The target is the LPS export ABC transporter periplasmic protein LptC.

Target sequence: MATFSIERFDAQGRPTARLMGEKLRHYPDTDETEIDTVRLIATGEDGRITHATARRAVALGDGTQVRLEGGAKVVSTGAEGDVVQIEGERLIAYLKERRMVADQPVRVRQGGSEFQADALDFDQTQGQLLLHGRVQARLQPRLAPAPRKPG

Starting nanobody, numbered sequentially along the chain: QVQLVESGGGLVQAGGSLRLACIASGRTFRLYSYAWFRQAPGKEREFVAAIDRSDLSTYYGESVKGRFTISRDNAKNTVYLQMNRLKPEDTAVYFCAAGGVRQVGDDVIVLSLFWGQGTQVTVSS

All structures and effects described here are a model's predictions, plausible but unverified by experiment.

## Candidate 1

Q: What is the predicted effect of D106H on the binder's affinity?

A: Predicted affinity drops sharply. In the binder's CDR3 loop, aspartate and histidine alike only graze target D10 and A11. Framework contacts rearrange, and binder F47 loses its backbone hydrogen bond to target G13, but nothing at position 106 explains so large a fall.

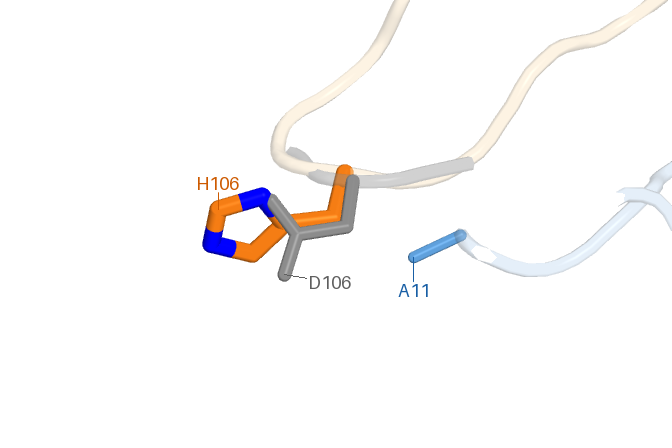
D106H near target A11, with the old side chain gray, the new one orange and target residues blue. Here and below, any dashes link polar atoms that lie close in one sampled model; the text goes by what most predictions agree on, which may be fewer bonds.

## Candidate 2

Q: Is S112Y predicted to be beneficial, detrimental or neutral?

A: Strongly detrimental. The CDR3 serine makes a backbone hydrogen bond with S5 on a target strand. With tyrosine, the model cannot place the binder reliably. A bulky ring may hinder this close backbone approach.

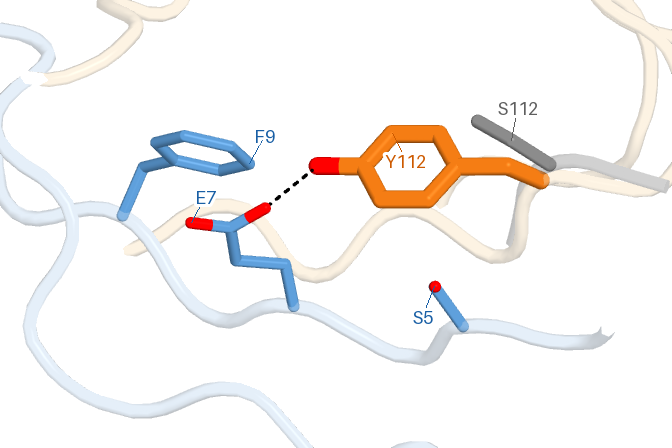
S112Y with target S5, E7 and F9.

## Candidate 3

Q: Can D106M + V110Y + L111F out-bind the working design, still the starting nanobody, in the model?

A: No, it falls far short. M106 gains contact with target A11. Y110 keeps its backbone bond to target E7 but loses valine's contact with F9, while F111 trades target L24 for F4 and retains I6. Binder W115 comes off target F4. The rings may fit poorly along the strand, though no single change can be blamed.

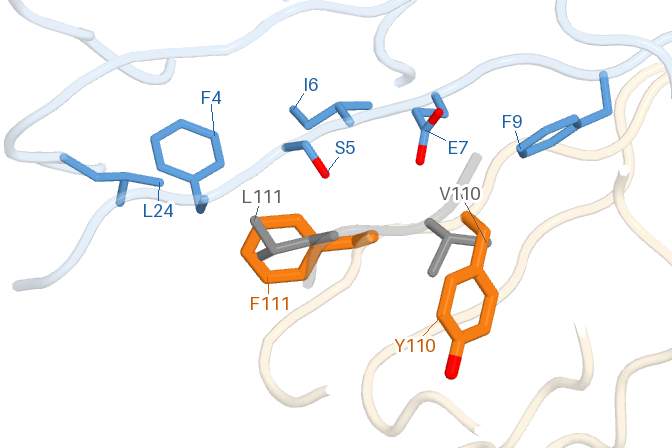
L111F and V110Y with target F4, I6, E7, F9 and L24.

## Candidate 4

Q: If we make V108Y, do we lose predicted affinity?

A: No, we gain it. Tyrosine keeps this CDR3 position's backbone bond to target F9 and also rests against A11. Binder D106 gains a backbone bond to target A11, and binder I109 meets target D62. The larger side chain probably covers more surface where the strand turns into a loop. V108Y enters the working design.

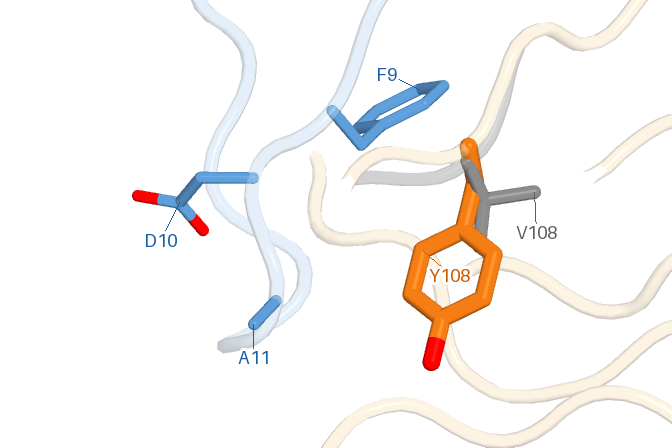
V108Y with target F9, D10 and A11.

## Candidate 5

Q: How does the model rate L113I: helps, hurts or neutral?

A: It hurts. Leucine, late in CDR3, brushes target T3 and F4; isoleucine brushes only F4, and binder W115 loses its contact with that ring. Branching nearer the backbone may disturb the local fit in this pose.

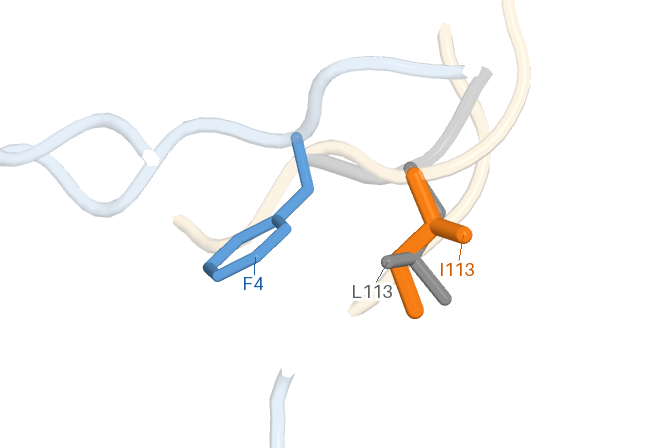
L113I beside target F4.

## Candidate 6

Q: Is the S112K variant predicted to bind more strongly than the working design?

A: No, more weakly. Lysine keeps the backbone bond to target S5 and adds a salt bridge with E7, while binder I109 leaves target D62. An exposed charge pair may repay little of the cost of immobilizing a long side chain. Together with the tyrosine result, this suggests that position 112 prefers something small.

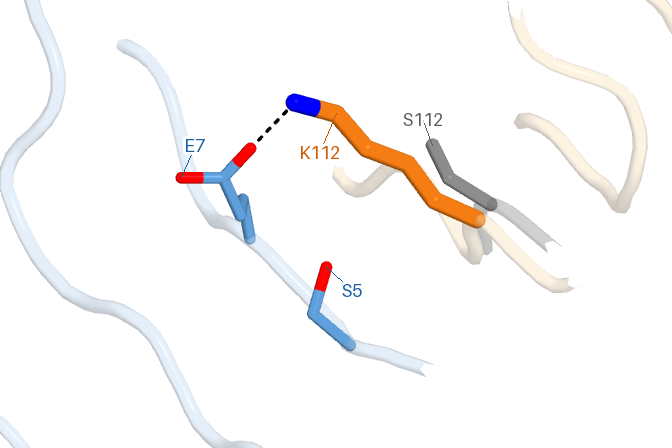
S112K with target S5 and E7.

## Candidate 7

Q: How does D107G affect computed affinity?

A: It decreases greatly. The CDR3 aspartate lies against target R8 and F9 and forms salt bridges with R8 and K96. Glycine merely skims F9, D10 and A11, and framework contacts rearrange. Removing the side chain likely costs both charge pairing and packing at this basic patch, and may loosen the loop.

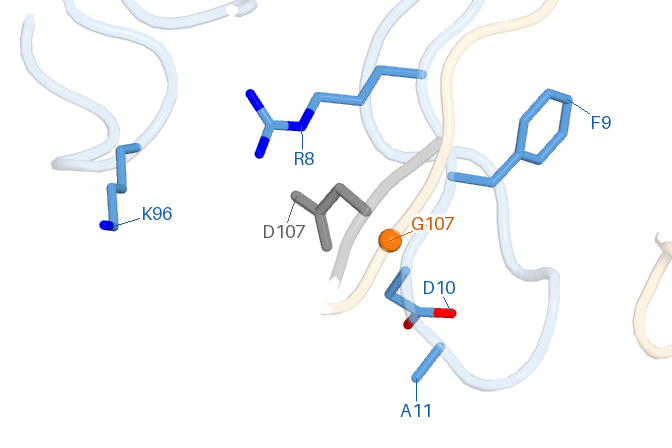
D107G with target R8, F9, D10, A11 and K96.

## Candidate 8

Q: Which predicted label fits V104F + D107V + S112K: beneficial, detrimental or neutral?

A: Detrimental, by a wide margin. In the working design, V104 touches target D62, D107 pairs with R8 and K96, and S112 bonds to S5. The variant has no dependable modelled placement, so its contacts are unknown. It removes the aspartate and repeats an unfavorable lysine, leaving the phenylalanine's role unclear.

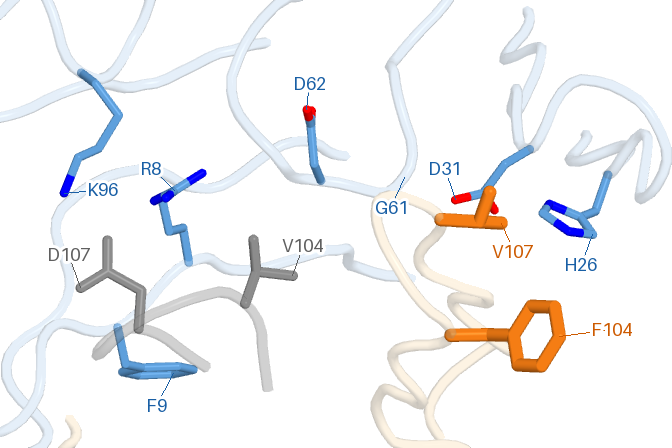
D107V and V104F laid onto the earlier design's pose, with target R8, F9, D62 and K96.

## Candidate 9

Q: Can R102N + I109W + V110I be expected to out-bind the working design?

A: No, it falls short. In CDR3, N102 gives up arginine's salt bridge with target D31 and hydrogen bond to the G61 backbone, and hardly reaches D62. W109 exchanges target D62 for a broad patch of I6, E7, R8, T64, L95 and K96, while I110 keeps valine's contacts. The binder shifts, and its R45 loses a salt bridge with target E7. Wider contact alone does not ensure improvement, and the changes cannot be judged separately.

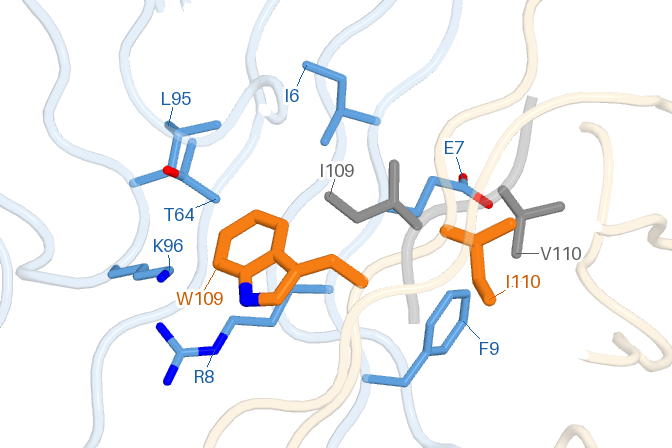
I109W and V110I with target I6, E7, R8, F9, T64, L95 and K96.

## Candidate 10

Q: Does R102H cost us affinity in the model?

A: No, predicted affinity rises. Histidine gives up arginine's links to target D31 and G61, instead hydrogen-bonding to the D62 backbone and nestling against D62 and T64. The binder shifts: its R45 parts from target E7, its E44 pairs with target R18, and its E62 engages target G13 and R14. A compact polar ring seems to suit this target loop. The working design now carries R102H + V108Y.

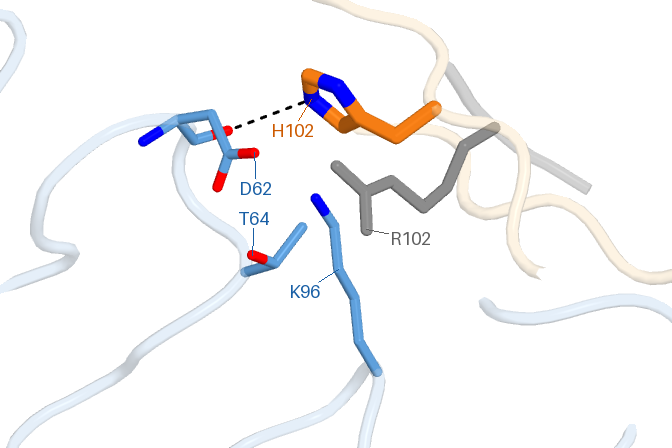
R102H with target D62, T64 and K96, the old binder laid onto the new pose.

## Candidate 11

Q: Is H102G + V104I + L113E predicted to help, hurt or be neutral?

A: It hurts badly. G102 loses histidine's hold on target D62 and T64, and I104 keeps target R8 but drops K96. Leucine 113 now lies against target F4 and T33 and bonds to K23, whereas glutamate only grazes T3 and F4. Binder I109 also leaves target T64, L95 and K96. Both the missing ring and a charge beside F4 could contribute.

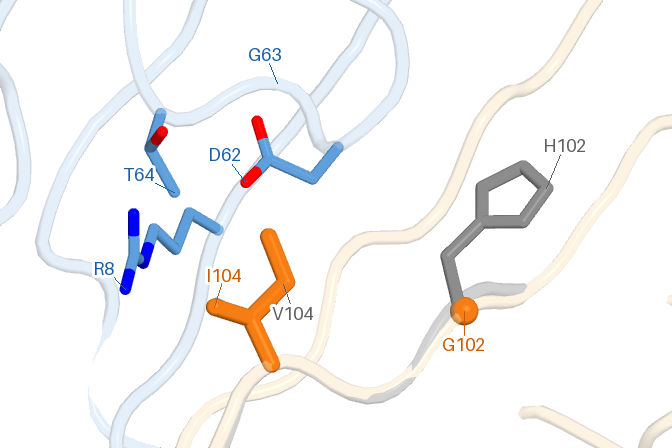
V104I and H102G with target R8, D62, G63 and T64, the old binder laid onto the new pose.

## Candidate 12

Q: Is the F114V variant a stronger predicted binder than the working design?

A: No, weaker. At the end of CDR3, phenylalanine lightly touches target K23 and H26, and valine only K23. Such faint contacts explain little; the ring may also support the binder's own loop.

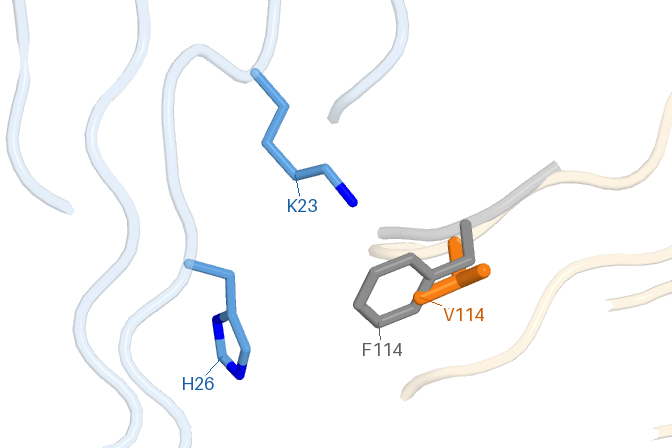
F114V with target K23 and H26.

## Candidate 13

Q: What does Y108V do to predicted affinity?

A: It decreases. Both residues bond to the backbone of target F9 and lie against that residue. With valine, however, binder E62 and K65 lose their hold on the target loop from A11 to R14, and binder R45 regains target E7 while nearing the like-charged R18. Tyrosine may therefore help by steadying the overall pose, and it stays.

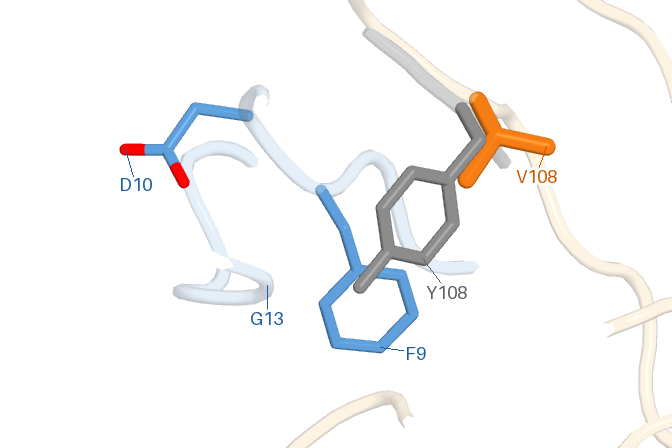
Y108V with target F9, D10 and G13.

## Candidate 14

Q: Does the model label D107M + Y108L + L111Y beneficial, detrimental or neutral?

A: Detrimental. The binder docks differently, giving up these CDR3 positions' contacts with target F4, I6, R8, F9 and R98. M107 instead meets target R48, V84 and F122, L108 bonds to the G127 and L129 backbone, and Y111 lies among F115, L131, V135 and A137. Together the changes may weaken the original site enough for another hydrophobic surface to compete.

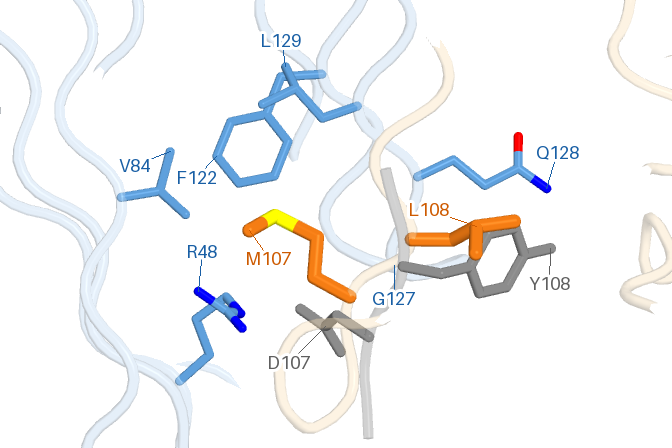
D107M and Y108L with target R48, V84, F122, G127 and L129, the old binder laid onto the new pose.

## Candidate 15

Q: Can D107W + I109D + L111M beat the working design in predicted binding?

A: No, it roughly ties, and is not carried forward. W107 loses the salt bridges with target R8 and R98 but lies against both. D109 supplies a new bridge to R8 while giving up isoleucine's contacts with T64, L95 and K96. M111 keeps target F4 and I6 and adds D62. Moving the negative charge may compensate for its loss at 107.

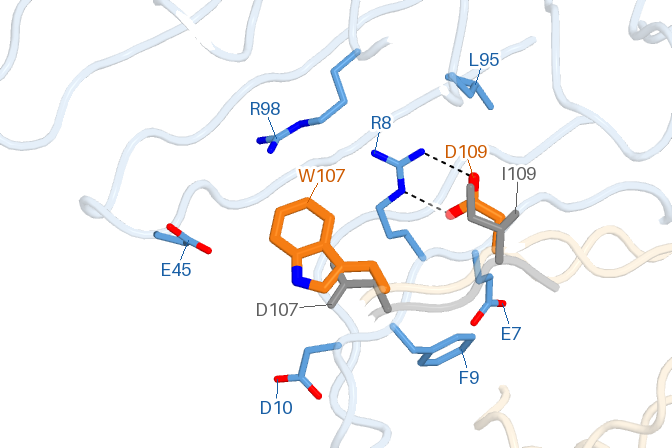
D107W and I109D with target R8, F9, D10, E45, L95 and R98.

## Candidate 16

Q: If we make I109T, is affinity expected to fall?

A: Yes, it falls. Threonine hydrogen-bonds to target R8 and touches G63, but surrenders isoleucine's contacts with I6, T64, L95 and K96. Binder H102 also loses its bond to target D62. The new hydrogen bond apparently cannot replace the lost nonpolar packing.

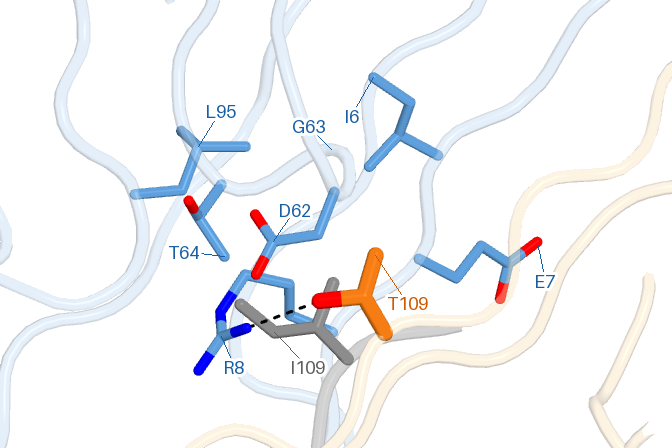
I109T with target I6, R8, D62, G63, T64 and L95.

## Candidate 17

Q: What is the predicted rating for S54K + D106T + L113I: helps, hurts or neutral?

A: It helps. Position 54, in CDR2, has no lasting contact before or after, and T106 grazes target D10 and A11 as aspartate did. I113 keeps target F4 and the backbone bond to K23, trading T33 for H26, while binder H102 gains target K96. L113I alone was unfavorable in the earlier pose, so context may matter, but no single change can be credited. All are carried forward.

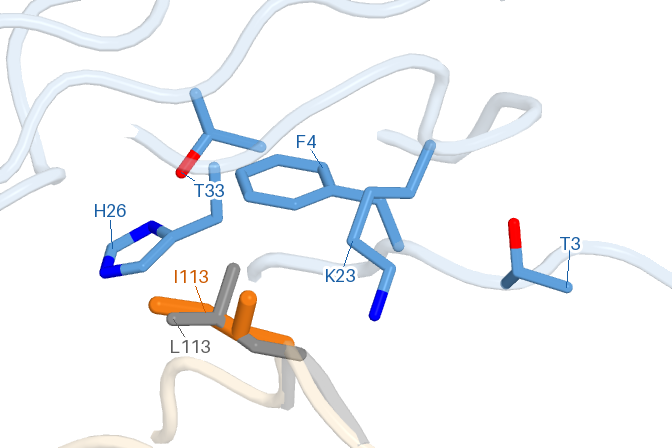
L113I with target T3, F4, K23, H26 and T33.

## The final design

The best design carries S54K + R102H + D106T + V108Y + L113I. It is predicted to bind far better than the starting nanobody, with a confidently modelled interface.

Final sequence: QVQLVESGGGLVQAGGSLRLACIASGRTFRLYSYAWFRQAPGKEREFVAAIDRKDLSTYYGESVKGRFTISRDNAKNTVYLQMNRLKPEDTAVYFCAAGGVHQVGTDYIVLSIFWGQGTQVTVSS

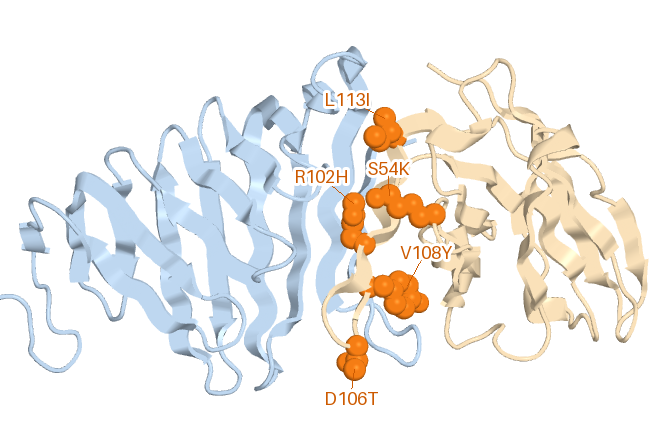
The final complex, with the target pale blue, the binder pale orange and side chains that differ from the start as orange spheres.

## What this target wants

The predictions favor a CDR3 that runs alongside the target's first strand, with binder 108, 110 and 112 making backbone bonds to target F9, E7 and S5. Along this stretch they favor tyrosine at 108, a small serine at 112, and aliphatic residues at 110, 111 and 113 against target F9, I6 and F4. Binder 114 does better as phenylalanine than as valine.

Beside the strand, they favor histidine at 102 against target D62 and T64, isoleucine at 109 reaching T64, L95 and K96, and aspartate at 107 facing R8 and R98. An acid at 109 can serve about equally well when accompanied by W107 and M111. Framework E44, F47, E62 and K65 complete the interface at target R18, F9 and the loop from A11 to R14.

The predictions argue against tyrosine or lysine at 112, histidine at 106, glycine at 107 and threonine at 109, and against dropping the acid near target R8 without replacing it. An added salt bridge or a broader contact is not enough by itself to raise predicted affinity.